A minibinder for a bacterial pre-16S rRNA nuclease

The target is a putative pre-16S rRNA nuclease from bacteria. Its sequence is: MTWRRRWLAIDLGDRRVGLAVSDPAGMIASPAGFVERRAGKRPPLTALLAKATELEAEGFIVGLPLDQQGEDTPRAEEARRLAQELTTRTGLPAELVDERFTTAAALRAVQAMEGTTRDRKGDVDALAATILLQHALRSMELRTDTAHGPEARNE

The binder is a helical protein of 93 residues that starts as: MIEEKVEKLIDNFIKFFRGMHEERVKAFKRLLRRYAEELLKTGDLDEEKLYKDYEKITNSSWEPYEDIQLAALGYFLWRVKRLAEEEEEEEEQ

The two are predicted to dock like this:
């Protein structure tokens, strides 16, 4: 029906998986922490499902780490598989979203607001997921705004 | 006590919006303070109303930085919730 729902964003990293959640109306994304993972291992699906239940997620945003050419990478293939598994296990939608620039933005934002990123690497990872989710929310809003209505046609 | 910690978070968050006129900064701080108080008192807030109030004060328009600024608002609210958790821990001692 509508794209507006409580989304859980998942930003796969080597050592940590950054998490963000939106409000039920899909307006504001906020950090939801992170889960640990071991480098080279499969994403921690059980922990992610537990977080989705805890946060009452109604859908997933999974970051898609394409290369500079916009082509798939091993990490992007991992993200695609994770999205499929999340939908299979929960019945909820899972969207893949380009994440090529979120980490640098998160570092700058934490530095600006806290004065340092020292001892806040988990916050940086969670804020990167928050930026990813906020971008996804805006993208979905823009697609929907062009759908119908006389005002929508005037754009 | 917690009011001072919230004011410090607001002061730091406002730095992320460089170049804002002083009267708008004052209005923005009042907005942030009001929503922080609501969040601390009830554990919840009206995110749709907050989004509209935020857009009006920041005069939000299309800019490359806009998604990052709104994500920073989400981070600010998250930090306010953690202050409430810290205060509960102090009271248990």
């Amino acid at each position: 029906m509508t794209w507006r729902r409580r989304w859980l964003a998942i930003d796969l990293g080597d050592r940590r998986v950054g998490l963000a959640v939106s409000d039920p109306a899909g307006m504001i994304a906020s950090p939801a922490g992170f889960v640990e993972r071991r480098a080279g291992k499969r994403p921690p699906l059980t922990a992610l499902l537990a977080k989705a239940t805890e946060l009452e997620a109604e859908g997933f945003i999974v970051g898609l780490p394409l290369d500079q050419q916009g082509e798939d990478t091993p990490r992007a293939e991992e993200a695609r598989r994770l999205a499929q598994e999340l939908t299979t296990r929960t019945g909820l939608p899972a969207e893949l979203v380009d994440e090529r620039f979120t980490t640098a933005a998160a570092l700058r934002a934490v530095q600006a607001m806290e004065g340092t990123t020292r001892d806040r690497k988990g916050d940086v990872d969670a804020l990167a997921a928050t930026i990813l989710l906020q971008h996804a929310l805006r993208s979905m809003e823009l697609r929907t705004d062009t759908a119908h209505g006389p005002e929508a046609r005037n754009e | 006590m917690i009011e001072e910690k919230v004011e410090k978070l607001i002061d730091n968050f406002i730095k992320f919006f460089r170049g804002m006129h002083e009267e708008r900064v004052k209005a923005f701080k009042r907005l942030l303070r009001r929503y922080a108080e609501e969040l601390l008192k009830t554990g919840d807030l009206d995110e749709e109303k907050l989004y509209k109030d935020y857009e009006k004060i920041t005069n939000s328009s299309w800019e490359p930085y806009e998604d990052i600024q709104l994500a920073a608002l989400g981070y600010f609210l998250w930090r306010v919730k953690r202050l409430a958790e810290e205060e509960e821990e102090e009271e248990e001692q």

The site combines a strand, including target Ile28 to Pro31, with helices bearing target Met113 and Asp123 to Arg138. The binder meets it mainly through its fourth helix, assisted by the first and third. All structures and outcomes here come from computation, not experiment. Each mutant is made from the running best, initially the starting design, and replaces it only by improving on it.

The first mutant has valine in place of Ala71, a fourth-helix residue resting against target Thr130 and Ile131. Does it retain less affinity than the running best?

Result: Yes, it is predicted to retain far less. No reliable bound arrangement emerges, which suggests that the helices sit too close here for two extra methyl groups.

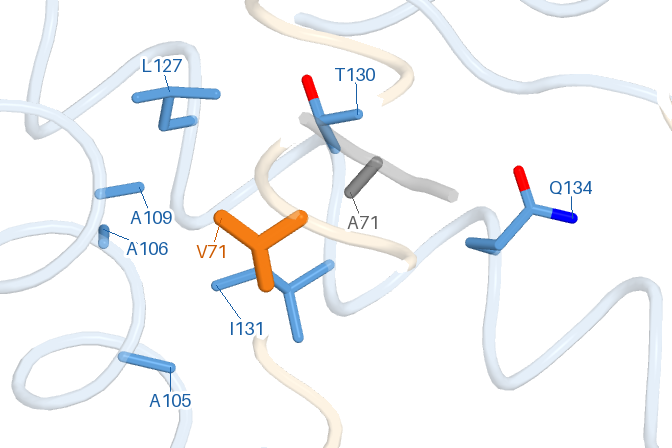
Valine in place of binder Ala71, with the old side chain gray, the new one orange, and target residues, including Thr130 and Ile131, blue. These views use one predicted model apiece and draw its polar contacts as dashes; the text goes by what most predictions agree on, which may be fewer bonds.

This mutant has tyrosine in place of Phe13, glutamine in place of Tyr51 and glycine in place of Ala72. Binder Phe13 and Ala72 touch target Met113, while binder Tyr51 touches target Met27. Would these substitutions hurt how the binder sticks?

Result: Yes, they are predicted to hurt. The new tyrosine keeps its contact, but the glutamine and glycine only graze their partners, and binder Asp67 loses its hydrogen bond to target His135. Reduced nonpolar packing is a plausible cause, though no substitution is isolated.

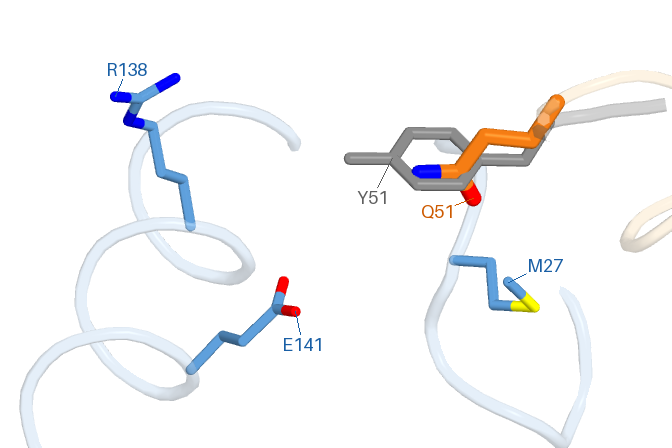
Glutamine in place of binder Tyr51, with target Met27, Arg138 and Glu141.

Consider tyrosine in place of Leu45, methionine in place of Gly74 and phenylalanine in place of Tyr75. The leucine, in a loop, has no stable target contact, and the glycine skims the target strand. The old tyrosine touches target Pro31, Met113 and Leu127 and hydrogen-bonds to target Glu114. Does binding go up, go down or stay flat?

Result: Flat, by prediction. The methionine reaches target Ile28 as binder Leu50 loses it, and the phenylalanine trades target Glu114 for Thr117 and Asp123. Gains and losses may cancel.

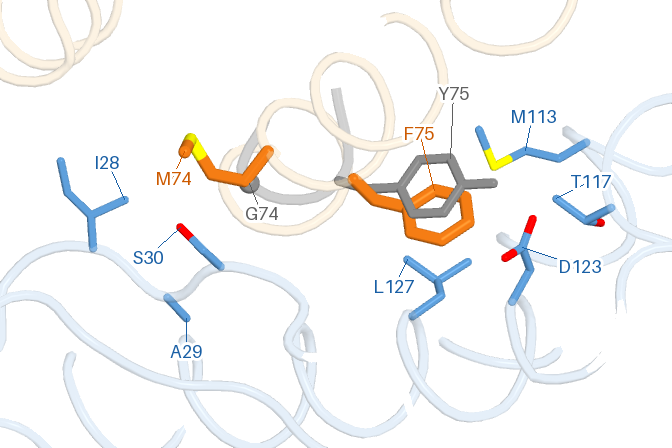
Phenylalanine in place of binder Tyr75 and methionine in place of Gly74, with target Ile28, Met113 and Leu127.

Take isoleucine in place of Leu50, which leans on target Ile28, and glutamate in place of Tyr75, whose ring lies among target Pro31, Met113 and Leu127. True or false: this mutant would outperform the running best.

Result: False, it is predicted to underperform badly, and it cannot be placed on the target with confidence. A charge among nonpolar neighbors is probably costly, although the isoleucine may contribute.

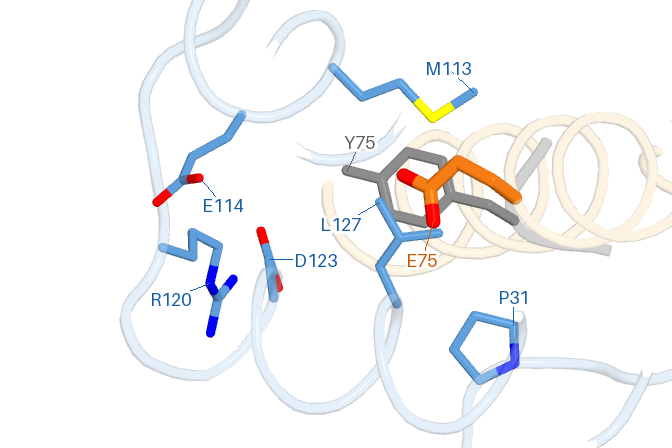
Glutamate in place of binder Tyr75, with target Pro31, Met113 and Leu127.

The third helix receives glycine in place of Glu47, which touches target Ile28 and the similarly charged Asp23, and tryptophan in place of Tyr51, which touches target Met27. How does this pair rate for binding?

Result: Harmful, the prediction says. The tryptophan reaches both target Met27 and Ile28, but the glycine makes only glancing contacts. Lost packing and a more flexible helix may outweigh the relief of charge repulsion.

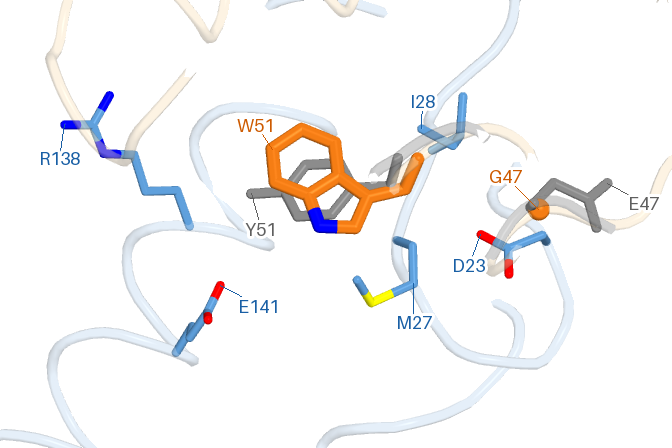
Tryptophan in place of binder Tyr51 and glycine in place of Glu47, with target Asp23, Met27 and Ile28.

Next come glutamate in place of Met20, a loop residue without a steady partner, and valine in place of Asp67, which hydrogen-bonds from the fourth helix to target His135. Does this mutant retain less affinity?

Result: No, it is predicted to hold more, and both substitutions enter the running best. The valine lies against target Gln134, His135 and Arg138, and binder Tyr51 gains a hydrogen bond to target Glu141. Broader packing may explain the gain, though the glutamate, still out of contact, could act indirectly.

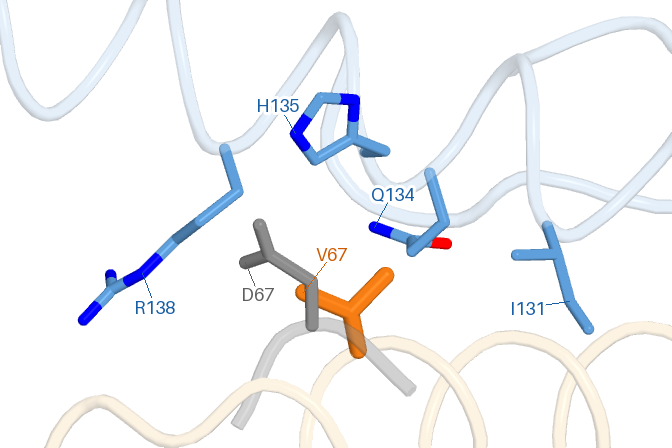
Valine in place of binder Asp67, with target Gln134, His135 and Arg138.

In the new running best, binder Phe13 of the first helix no longer touches the target consistently. Would histidine in place of Phe13 hurt binding?

Result: No, no real effect is expected. Histidine finds no lasting contact either, which probably explains the tolerance.

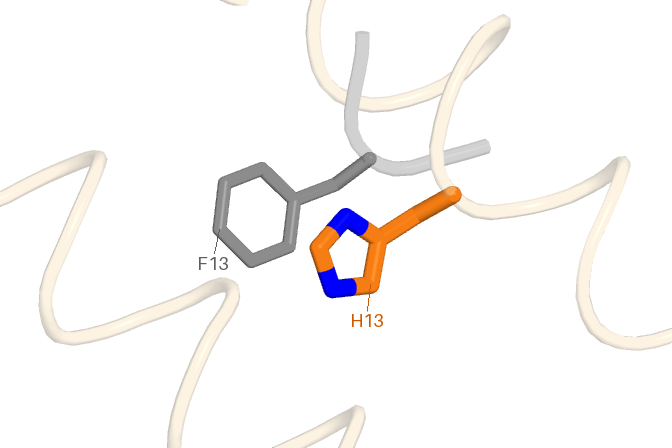
Histidine in place of binder Phe13, with no target residue near enough to draw.

Another mutant has aspartate in place of Asn12, alanine in place of Phe16 and lysine in place of Ile68. The asparagine currently lacks a stable contact, the phenylalanine touches target Met113, and the isoleucine touches target Ala105 and Ile131. Is binding up, down or flat?

Result: Down, sharply, in the prediction. The binder shifts, and the aspartate and alanine merely brush target Ala112. The lysine keeps target Ala105 but loses Ile131 and sits near the target's positive Arg108. Lost hydrophobic contact and repulsion may both matter.

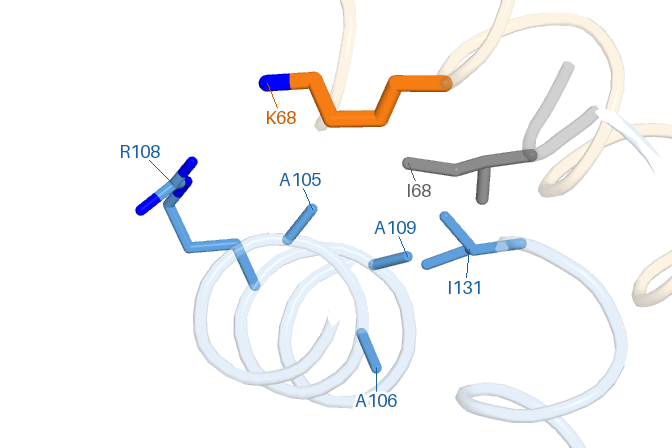
Lysine in place of binder Ile68, with target Ala105, Arg108 and Ile131.

Binder Pro64, early in the fourth helix, has no regular target partner. True or false: aspartate in place of Pro64 would outperform the running best.

Result: False, the two are predicted to roughly tie. The aspartate and binder Ile68 both pick up target Phe101, but this peripheral contact apparently adds little.

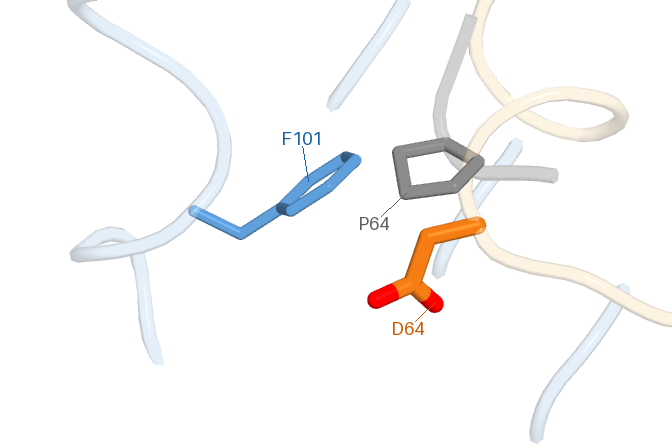
Aspartate in place of binder Pro64, with target Phe101.

Now take glycine in place of Ser60, leucine in place of Ala71 and aspartate in place of Arg79. Only the alanine currently has steady contacts, with target Thr130 and Ile131. How does this combination rate?

Result: Very harmful, by prediction, with no dependable complex to inspect. Crowding at binder position 71 would fit the earlier valine result, but the other substitutions may share the blame.

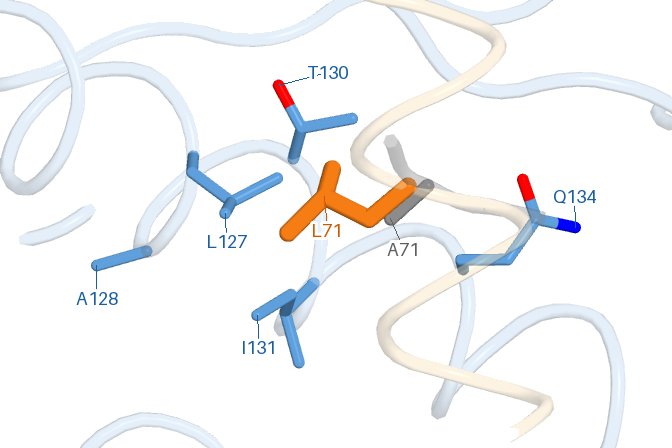
Leucine in place of binder Ala71, overlaid on the earlier design's pose, with target Leu127, Thr130 and Ile131.

This mutant carries glutamine in place of Glu47, beside target Asp23 and Ile28, and threonine in place of Val67, beside target Gln134, His135 and Arg138. Does it retain less affinity?

Result: Yes, its predicted affinity is lower. The glutamine loses target Ile28, the threonine loses target Arg138, and binder Tyr51 loses its bond to target Glu141. Threonine has valine's shape with a hydroxyl for one methyl, so poorer nonpolar packing may be part of the cost.

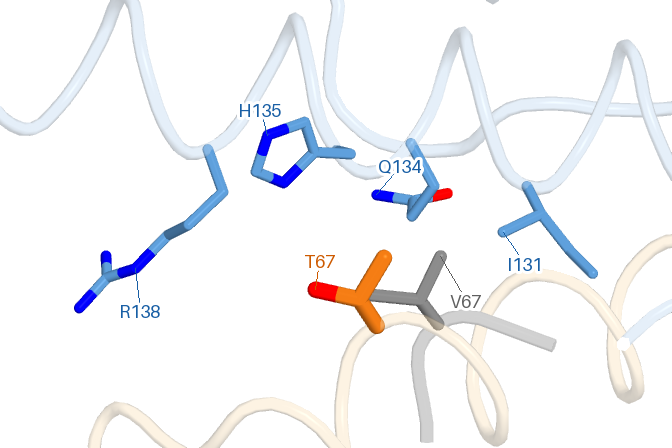
Threonine in place of binder Val67, with target Gln134, His135 and Arg138.

Binder Tyr51 covers target Met27 and Ile28 and hydrogen-bonds to target Glu141. Would glutamate in place of Tyr51 hurt how the binder sticks?

Result: Yes, it is predicted to hurt greatly. Glutamate still touches both nonpolar residues but lacks the hydrogen bond. A carboxylate probably suits this greasy patch and its acidic neighbor much less than a phenol ring does.

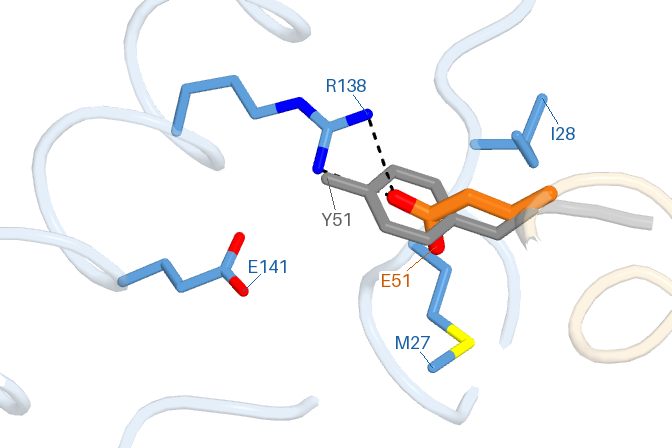
Glutamate in place of binder Tyr51, with target Met27, Ile28 and Glu141.

Consider phenylalanine in place of Val67, which meets target Gln134, His135 and Arg138. Is binding up, down or flat?

Result: Flat, as computed. The ring exchanges target Arg138 for Ile131 and keeps the other contacts, suggesting room for nonpolar side chains of different sizes.

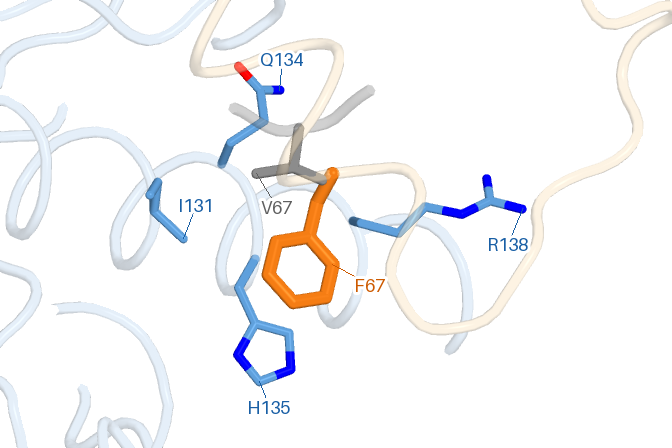
Phenylalanine in place of binder Val67, with target Ile131, Gln134, His135 and Arg138.

Binder Ala72, in the fourth helix, makes no persistent target contact in the running best. True or false: leucine in place of Ala72 would bind better.

Result: True, it is predicted to outperform, and it joins the running best. Leucine reaches target Met113 and Leu127, probably filling a hydrophobic gap that alanine is too short to span.

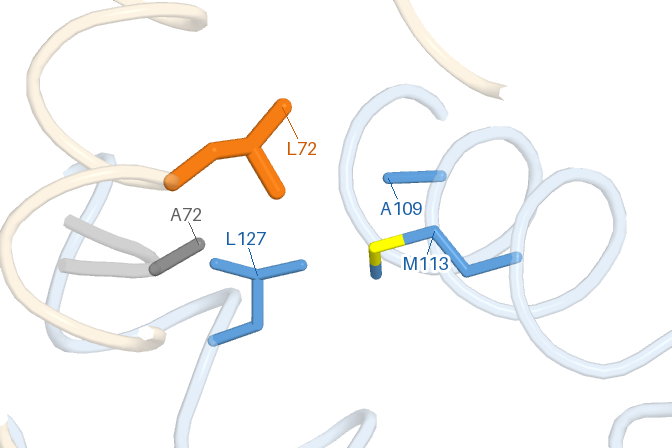
Leucine in place of binder Ala72, with target Ala109, Met113 and Leu127.

Next are leucine in place of Tyr65, which has no stable partner, and phenylalanine in place of Tyr75, which touches target Pro31, Met113 and Leu127 and now hydrogen-bonds to target Asp123. How does this pair rate?

Result: Neutral, by prediction. The leucine stays out of contact. The phenylalanine loses target Met113 and the hydrogen bond, while binder Arg79 gains a salt bridge to target Asp123, perhaps compensating.

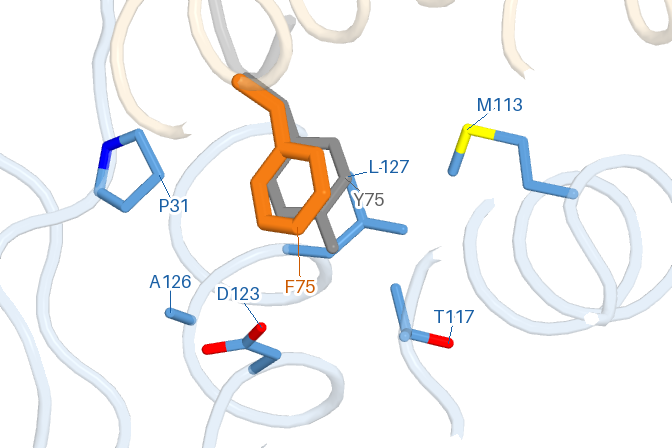
Phenylalanine in place of binder Tyr75, with target Pro31, Asp123 and Leu127.

Binder Ser60 sits in a loop without lasting target contact. With tyrosine in place of Ser60, does the mutant retain less affinity?

Result: Yes, it is predicted to retain less. The tyrosine rests against target Arg138 and hydrogen-bonds to it, so the contacts do not explain the decline.

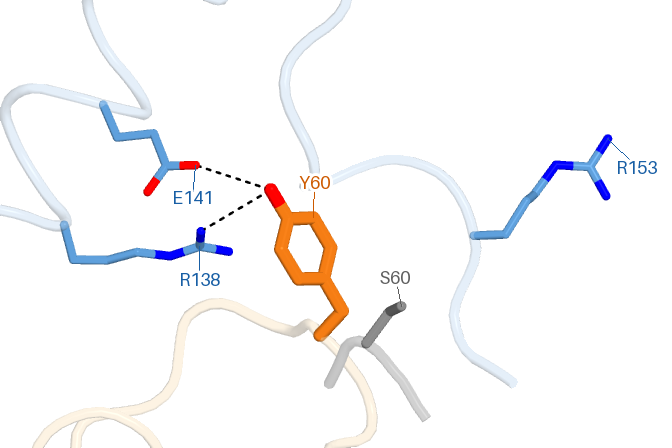
Tyrosine in place of binder Ser60, with target Arg138, Glu141 and Arg153.

Take alanine in place of Gly19, methionine in place of Gly74 and phenylalanine in place of Tyr75. The first position is in a loop without steady contact, the second skims the target strand, and the third touches target Pro31, Met113, Asp123 and Leu127. Would these substitutions hurt binding?

Result: No, they are predicted to help, and all three are kept. The methionine lies along target Ile28, Ala29 and Ser30, the phenylalanine keeps all those partners but target Met113, and binder Trp78 gains target Asp123 and Ala126. The alanine finds no partner. Better strand coverage may outweigh losses such as binder Tyr51's hydrogen bond. Yet the same methionine and phenylalanine appear in an earlier tie, so the background or the third substitution seems to matter.

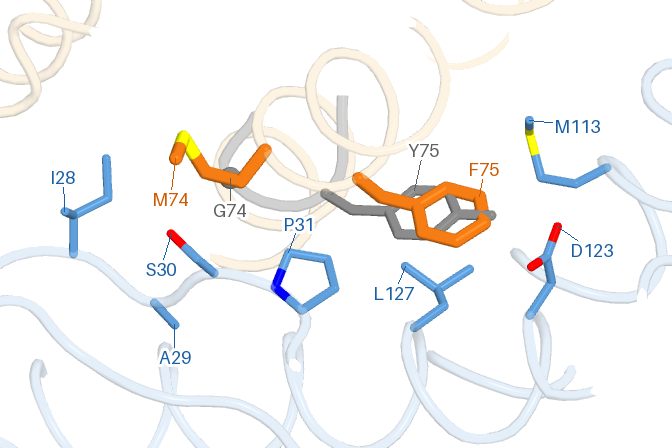
Phenylalanine in place of binder Tyr75 and methionine in place of Gly74, with target Ile28 to Pro31, Asp123 and Leu127.

Consider arginine in place of Glu47, which touches target Ile28 and hydrogen-bonds to target Ser30, and glutamine in place of Arg79, which pairs with target Asp123 near target Arg120. Is binding up, down or flat?

Result: Flat, by prediction. The new arginine keeps only target Ile28, and the glutamine hydrogen-bonds to target Asp123. Less repulsion from target Arg120 may offset the lost interactions.

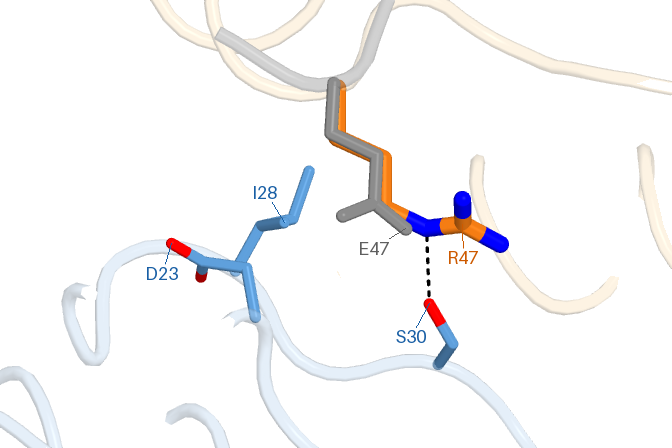
Arginine in place of binder Glu47, with target Asp23, Ile28 and Ser30.

The best design overall carries Ala19, Glu20, Val67, Leu72, Met74 and Phe75. It is predicted to bind far better than the start, with a confidently modelled interface. Its sequence is: MIEEKVEKLIDNFIKFFRAEHEERVKAFKRLLRRYAEELLKTGDLDEEKLYKDYEKITNSSWEPYEVIQLALLMFFLWRVKRLAEEEEEEEEQ

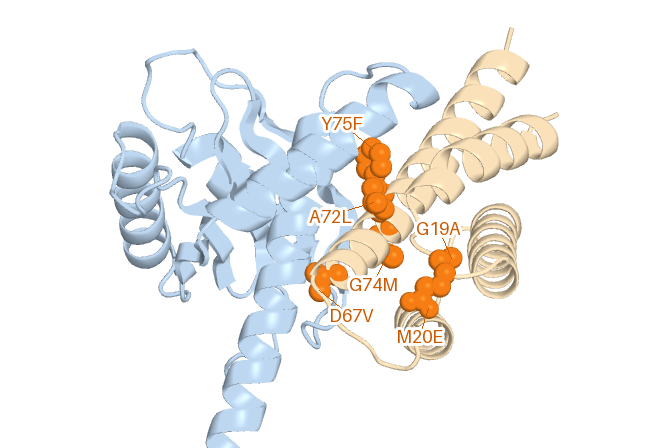
The whole final complex, with the target pale blue, the binder pale orange, and side chains that differ from the start as orange spheres.

The predictions favor a largely nonpolar face on the binder's fourth helix, sized to fit the target. That means valine or phenylalanine at 67 beside target Gln134 and His135, isoleucine at 68 and a small alanine at 71 against target Ile131, and leucine at 72 reaching target Leu127. In the best combination, methionine at 74 follows the target strand, while aromatic rings at 75 and 78 cover target Pro31.

Around this core, the predictions favor keeping binder Tyr51 over target Met27 and Ile28. Salt bridges line the edge, from binder Arg79 and Arg82 to target Asp123 and from binder Glu86 to target Arg120, though the first appears replaceable. The predictions argue against enlarging binder position 71, against glutamate at 51 and against tyrosine at 60. Less directly, since the evidence comes from combined substitutions, they also argue against charges at 68 and 75.